Researcher: The target is phytoene synthase from Novosphingobium.

Target sequence: MNDTSILDTLPVEQRLALAYAPSVSRGGWTAGLALDVRLARIVLSSRETMLGQIRLAWWRDRLAADAPPGGEPLLRLIHASQVSRRALSALVDAWEEVLLDADGQHAEPLEHIAAARAGWITGLGGTGDADAGPAAMAWALADMSRMPSPHGALAQDLAERADWRRPRVSRPLRPLAILHALARRSRGRAGSQGGPATLLVAARVGLLGV

Starting minibinder sequence: MFEALLERNPNLDKKSFKEEFKEEVRAEAERLGISEEEAFVELFPLLLRRFLGVKGEPDEEDKEEFRRFLS

The predicted pose of the binder on its target:
């Protein structure tokens, strides 16, 4: 699977946000977003908890390896980019917590996913990106609120209490500004993504940083 | 090791295993240039060791045990 095939696994708003990533961070953004989609699919589709854990162990093992194996283009992209493999391993660990909480009884695993997303996202930025962490967590919780599981409702509750101040972030983190703006806009308008306003908000934030 | 796993999960059958690991097996088959059936035999005993925290690679007895389950 090449970079184009990896992009096709992403939700449309994420592909739109990546169009505004400078080349220096685009690989890392694509890798982190695509891995998160892959891990979510493992957790939400696994029929047996233990088999899901073993699939997550595959990702944990491959992320820890010094060289990417052939046969998995996403691992090649991860190793070729500046995204932190340690931060991505924390994301695997956090998704495993959701897998083990199949009944959706605990919100803490969702906070850990949000923190892990913030970890790899802020790693793509620099010292001037102080707003990146809270913004990434807010976006992540809103994004997870759409899951078709009991965890979706828990993520929605967390997102309502998150810090939604508009982030000031460097150009490498322009995709975060876009994703955050789109999520902030859609919080009170369930199911209203993908329209012409989505494109206009993304273009404004992508070109102007606001 | 694999036998203990099956004892704790009596509802597992070979169809469930094949469907669950389909993507990982396909990736491994492409990496090794072999069939998906043989890739599964190479892949799963290793993943089980990693899940259990056991270092090192599976030996031929581990692989043969899993191959018998799949056959």
């Amino acid at each position: 699977m090449n970079d184009t095939s990896i992009l096709d696994t992403l939700p449309v708003e994420q592909r739109l946000a990546l169009a505004y990533a400078p080349s220096v961070s685009r690989g890392g953004w694509t890798a982190g977003l695509a891995l998160d989609v892959r891990l979510a699919r493992i957790v939400l589709s696994s029929r047996e908890t233990m088999l899901g854990q073993i699939r997550l162990a595959w990702w944990r093992d491959r992320l820890a390896a010094d060289a990417p194996p052939g046969g998995e283009p996403l691992l090649r992209l991860i190793h070729a980019s500046q995204v932190s493999r340690r931060a991505l391993s924390a994301l695997v660990d956090a998704w495993e917590e959701v897998l083990l909480d199949a009944d959706g009884q605990h919100a803490e695993p969702l906070e850990h996913i949000a923190a892990a997303r913030a970890g790899w996202i802020t790693g793509l930025g620099g010292t001037g990106d102080a707003d990146a962490g809270p913004a990434a967590m807010a976006w992540a919780l809103a994004d997870m609120s759409r899951m078709p599981s009991p965890h979706g409702a828990l993520a929605q509750d967390l997102a309502e209490r998150a810090d939604w101040r508009r982030p000031r972030v460097s150009r490498p983190l322009r995709p975060l500004a876009i994703l955050h703006a789109l999520a902030r806009r859609s919080r009170g308008r369930a199911g209203s993504q993908g329209g012409p306003a989505t494109l206009l908000v993304a273009a404004r934030v992508g070109l102007l940083g606001v | 090791m694999f036998e203990a796993l099956l004892e704790r999960n009596p509802n597992l059958d070979k169809k469930s295993f094949k469907e669950e690991f389909k993507e990982e097996v396909r990736a491994e088959a492409e990496r090794l240039g072999i069939s998906e059936e043989e890739a599964f035999v190479e892949l799963f005993p290793l993943l089980l060791r990693r899940f259990l925290g056991v270092k090192g690679e599976p030996d031929e007895e581990d692989k043969e045990e899993f191959r018998r389950f799949l056959s």

Modeller: All structures and binding changes here are computed predictions, not measurements.

Researcher: Binder Phe21, in helix 2, rests against the target's Leu51, Ile54 and Arg55. What does F21I do?

Modeller: It is expected to hurt binding, so the starting design stays. The variant cannot be placed confidently on the target, which leaves its contacts unknown. Isoleucine is hydrophobic too, but probably cannot span those residues as the broad ring does.

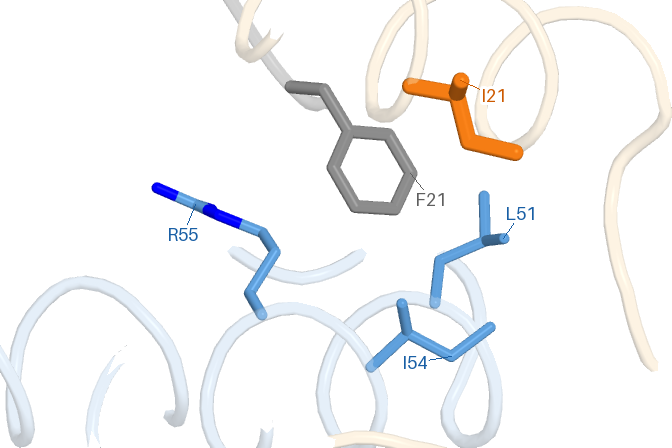
F21I is overlaid on the earlier design's pose, with the old side chain gray, the new one orange and target Leu51, Ile54 and Arg55 blue. Here and below, any dashes link polar atoms that lie close in one sampled model; only those that persist from model to model count as bonds in the text.

Researcher: In helix 3, binder Leu43 lies against target Trp58. What about L43Q?

Modeller: Predicted binding suffers, and no reliable pose emerges. Glutamine's polar amide is likely a poorer partner than leucine for the largely nonpolar tryptophan ring.

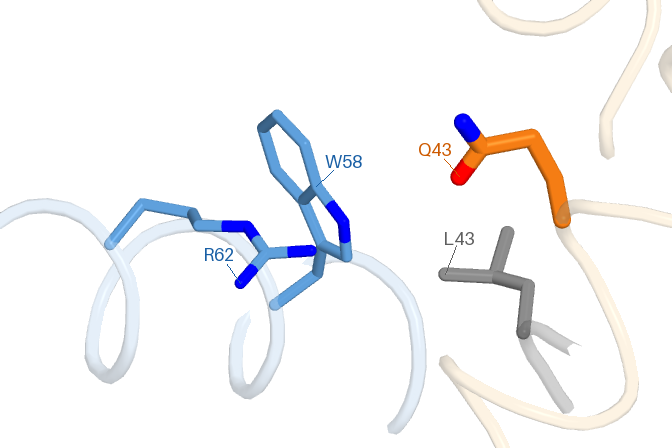
L43Q is shown with target Trp58 and Arg62.

Researcher: Binder Glu24 touches target Arg55 and Trp58, and forms a salt bridge with that arginine. How does E24K fare?

Modeller: The mutation is expected to hurt, and the binder's placement becomes uncertain. Reversing the charge presumably turns attraction to Arg55 into repulsion.

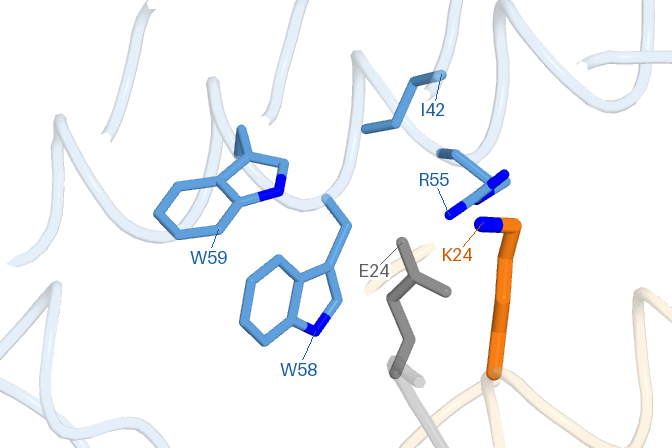
E24K is overlaid on the earlier pose, with target Ile42, Arg55, Trp58 and Trp59.

Researcher: Its neighbour, binder Glu23, makes salt bridges with target Arg41 and Arg55. What happens with E23F?

Modeller: That is predicted to hurt as well. There is no dependable structure to inspect, but phenylalanine cannot form either salt bridge, which may account for the loss.

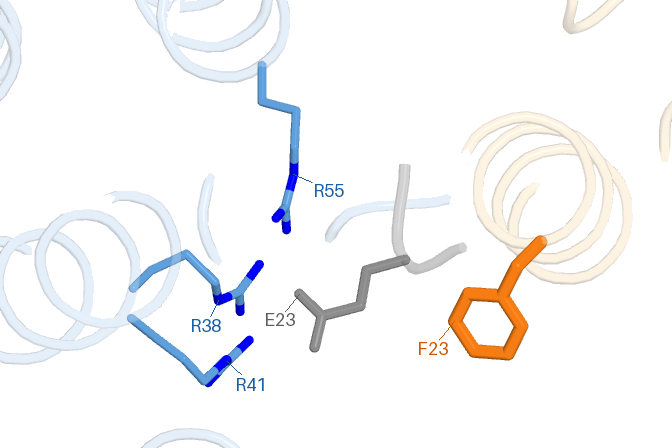
E23F is overlaid on the earlier pose, with target Arg38, Arg41 and Arg55.

Researcher: Binder Leu48, in helix 3, only grazes target Ile54. What does L48M do?

Modeller: The model expects it to hurt, and settles on no convincing arrangement. So light a contact explains little, though leucine's shape may matter to the binder's own packing.

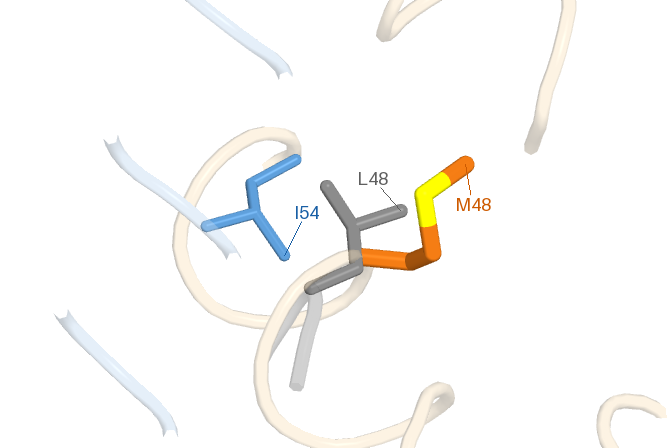
L48M is overlaid on the earlier pose beside target Ile54.

Researcher: Binder Glu3, in helix 1, has no consistent contact with the target. What about E3R?

Modeller: It is expected to help, and this variant becomes the best design so far. Arg3 makes no lasting target contact either, so the contacts do not explain the gain. An effect on overall charge or on the binder's fold is possible.

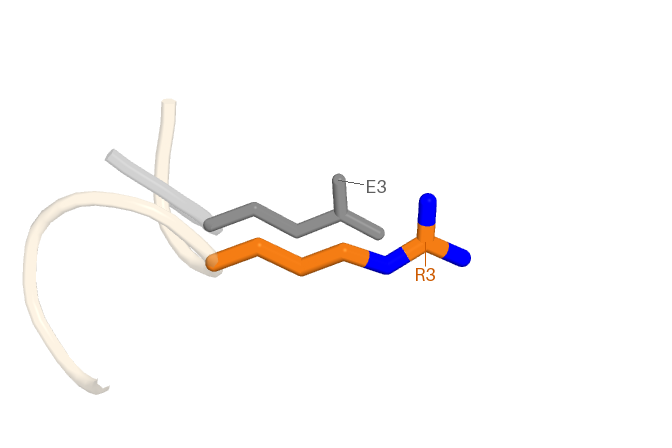
E3R is shown, with no target residue near enough to draw.

Researcher: With E3R carried forward, what does F21L do to the binder position that meets target Leu51, Ile54 and Arg55?

Modeller: It is predicted to hurt badly, leaving no trustworthy pose. Leucine suits a helix and is hydrophobic, so the missing ingredient is probably the size and flat surface of phenylalanine.

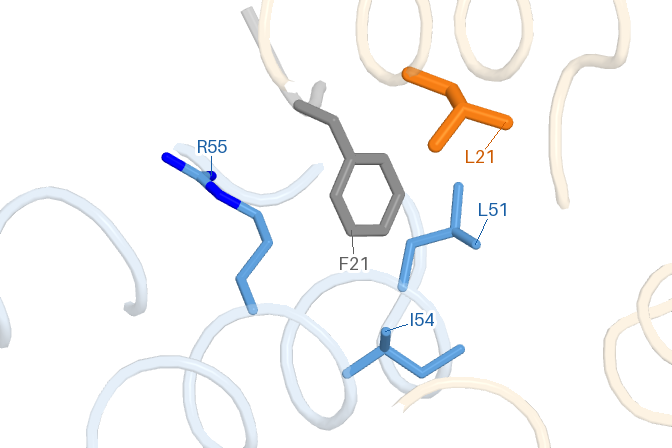
F21L is overlaid on the earlier pose, with target Leu51, Ile54 and Arg55.

Researcher: Binder Phe44, in helix 3, presses against target Ile54. How does F44A compare?

Modeller: A large loss of binding is expected, and the complex is no longer confidently modelled. Cutting the ring back to a methyl group likely leaves a gap over Ile54 and may loosen the binder's core.

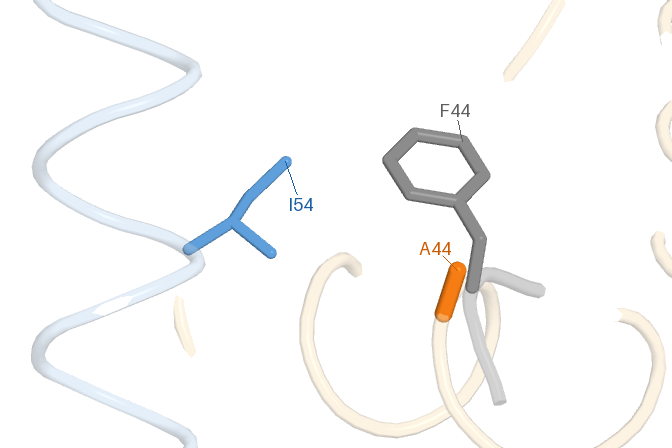
F44A is shown beside target Ile54.

Researcher: Back at binder Leu43, which meets target Trp58, what about L43E?

Modeller: This is expected to hurt severely, with the binding geometry left unresolved. Burying a carboxylate against the ring would mean stripping away its water. Together with L43Q, it suggests that this position needs a nonpolar side chain.

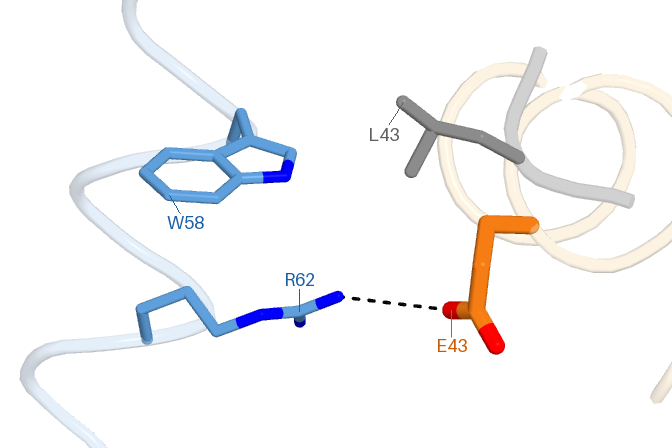
L43E is shown with target Trp58 and Arg62.

Researcher: And L48I, at the binder leucine on the edge of target Ile54?

Modeller: Predicted binding falls sharply, and there is no clear pose to read contacts from. Isoleucine branches closer to the backbone, which may fit this helix poorly. Since methionine also loses, being hydrophobic seems insufficient without leucine's shape.

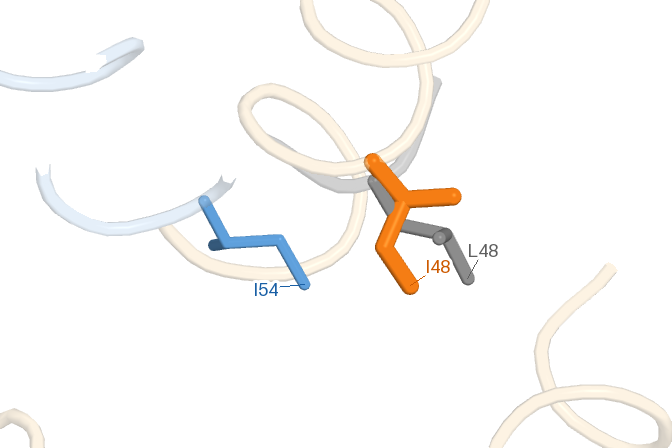
L48I is shown beside target Ile54.

Researcher: Binder Phe51, in helix 3, sits against target Met50, Gln53 and Ile54. What does F51L do?

Modeller: The mutation is expected to help, and joins E3R in the best design so far. The leucine touches the same target residues. Elsewhere, binder Glu28 gains a hydrogen bond and packing with target Trp58, and binder Glu23 recovers the salt bridge to target Arg55 seen in the starting design. The smaller side chain may let helix 2 settle more closely against the target.

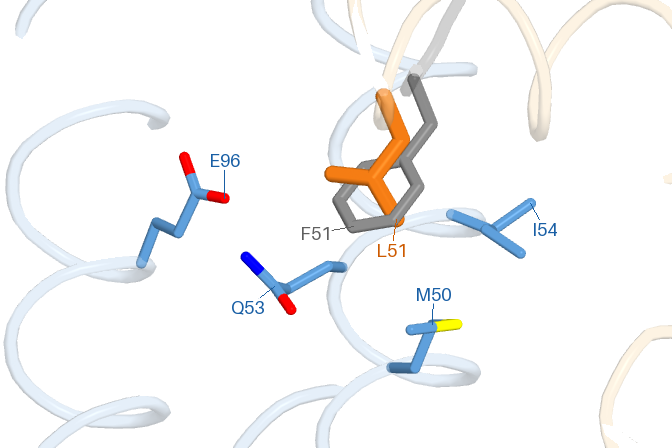
F51L is shown with target Met50, Gln53, Ile54 and Glu96.

Researcher: Binder Leu46, also in helix 3, makes no persistent target contact. What happens with L46H?

Modeller: It is predicted to hurt, so Leu46 stays. The histidine just brushes target Asp61, while binder Leu48 loses its contact with target Ile54. A marginal polar contact probably does not repay the disturbed hydrophobic packing.

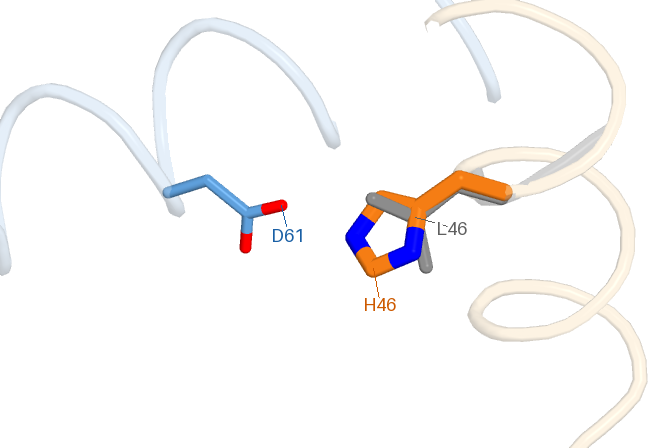
L46H is shown beside target Asp61.

Researcher: In helix 1, binder Leu5 leans on target Met50. How does L5F fare?

Modeller: Expected binding is essentially unchanged, and the mutation is not kept. The ring touches both Met50 and Leu51 of the target, and binder Glu30 gains a hydrogen bond to the backbone of target Gly71. There appears to be room for either hydrophobic residue, with no net benefit from the added contacts.

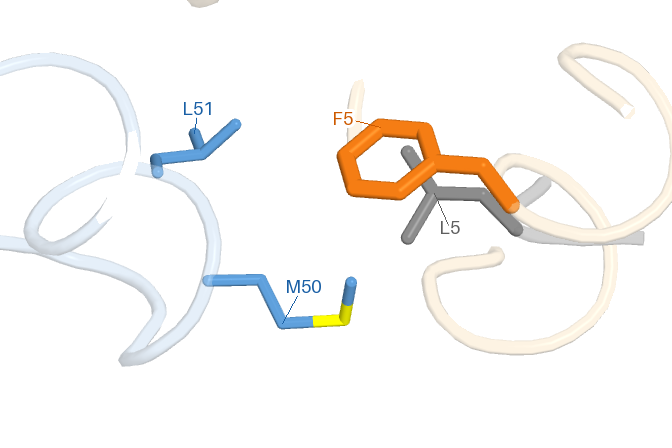
L5F is shown with target Met50 and Leu51.

Researcher: What about F44D, replacing the binder ring that covers target Ile54?

Modeller: The model expects it to hurt greatly and cannot position the binder reliably. Aspartate puts a charge beside a nonpolar side chain. Like alanine, it also removes most of the bulk, which may be their shared problem.

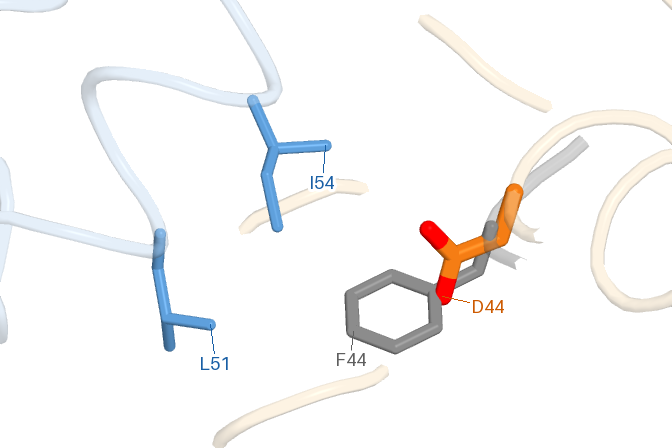
F44D is overlaid on the earlier pose, with target Leu51 and Ile54.

Researcher: Binder Glu28, in helix 2, now lies against target Trp58, hydrogen bonds to it and forms a salt bridge with target Arg62. What does E28M do?

Modeller: It is expected to hurt a great deal, and the pose becomes doubtful. Methionine has similar reach but no carboxylate, which suggests that the polar interactions matter here beyond simply filling space.

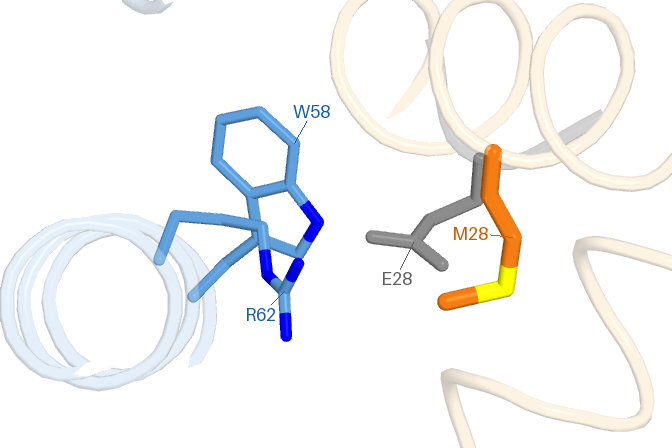
E28M is overlaid on the earlier pose, with target Trp58 and Arg62.

Researcher: Binder Asp59 sits in a loop, without regular contact with the target. What about D59S?

Modeller: This one is predicted to help, so the best design so far now carries it with E3R and F51L. Ser59 also lacks a stable target contact, leaving the gain unexplained by the interface. Like E3R, it makes the binder less negative, though a change in the loop's behaviour is also plausible.

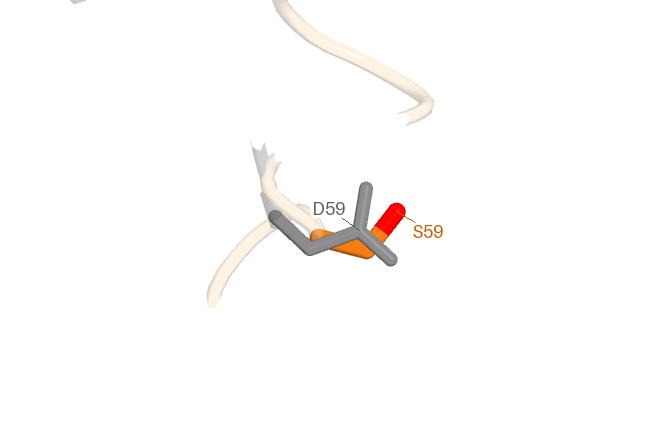
D59S is shown, with no target residue close enough to include.

Researcher: How does F21V fare, at the binder phenylalanine facing target Leu51, Ile54 and Arg55?

Modeller: Predicted binding is hurt heavily, and no credible placement remains. Valine is smaller still than isoleucine or leucine, and all three results point to a need for the ring's broad coverage.

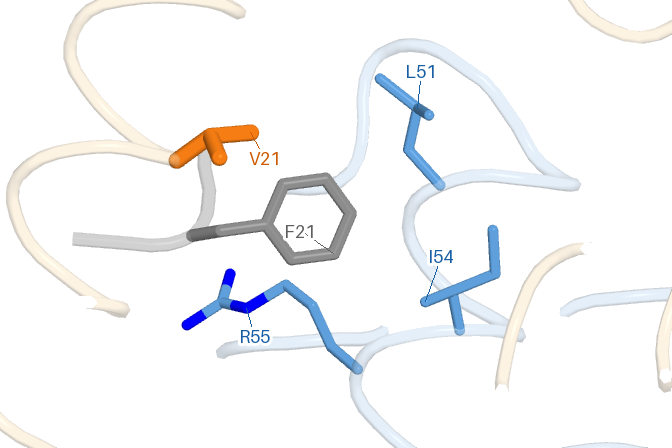
F21V is overlaid on the earlier pose, with target Leu51, Ile54 and Arg55.

Researcher: The binder's own Leu51 now touches target Met50 and Gln53. What happens with L51F, restoring the original residue?

Modeller: It is expected to hurt substantially, so leucine stays. The ring reaches target Met50, Gln53, Ile54 and Ala57. Binder Glu20 gains packing and a hydrogen bond with target Ser46, and binder Arg31 meets target Gly70. However, binder Glu24 and Ala27 both lose contact with target Trp58, and Ala27 also leaves target Gly71. As F51L suggests, the bulkier residue may tilt helix 2 away from Trp58, at a cost the new contacts do not cover.

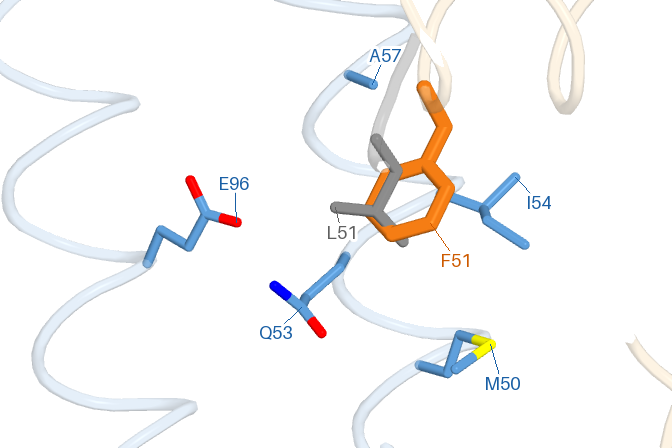
L51F is shown with target Met50, Gln53, Ile54, Ala57 and Glu96.

Researcher: Which design comes out best overall?

Modeller: The one carrying E3R, F51L and D59S. It is predicted to bind far better than the starting design, and its interface is modelled with confidence.

Final sequence: MFRALLERNPNLDKKSFKEEFKEEVRAEAERLGISEEEAFVELFPLLLRRLLGVKGEPSEEDKEEFRRFLS

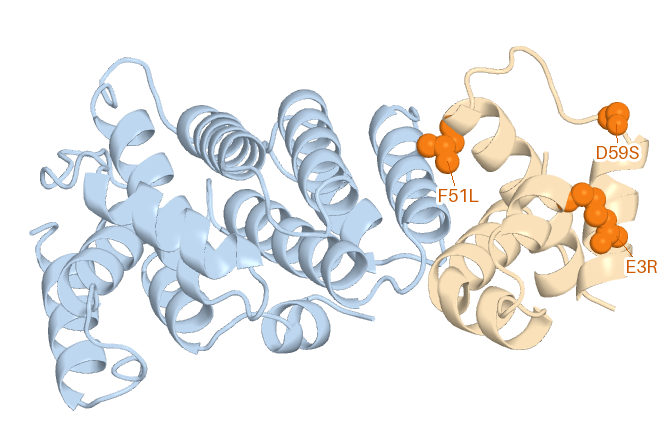
The whole final complex is shown with the target pale blue, the binder pale orange and the side chains that differ from the start as orange spheres.

Researcher: What does this target want from a binder?

Modeller: The predictions favor a closely fitted hydrophobic face over target Met50, Leu51, Ile54 and Trp58. On the binder, that means phenylalanine at positions 21 and 44 and leucine at 43 and 48. Binder Leu47 also lies on this patch, though no variant tests it. Binder position 51 does better with leucine than with phenylalanine, while position 5 accepts either.

Beside that patch, they favor acidic side chains along binder helix 2: Glu23 for target Arg41 and Arg55, Glu24 for target Arg55, and Glu28 for target Trp58 and Arg62. Away from the interface, binder Arg3 and Ser59 are preferred to the original acids, for reasons that remain uncertain.

The changes to avoid, on these predictions, are shrinking the binder's rings at 21 and 44, putting polar groups at 43 or 44, and removing the glutamates that pair with target arginines. Histidine at 46 is also disfavored, and even conservative swaps of Leu48 to methionine or isoleucine are expected to weaken binding.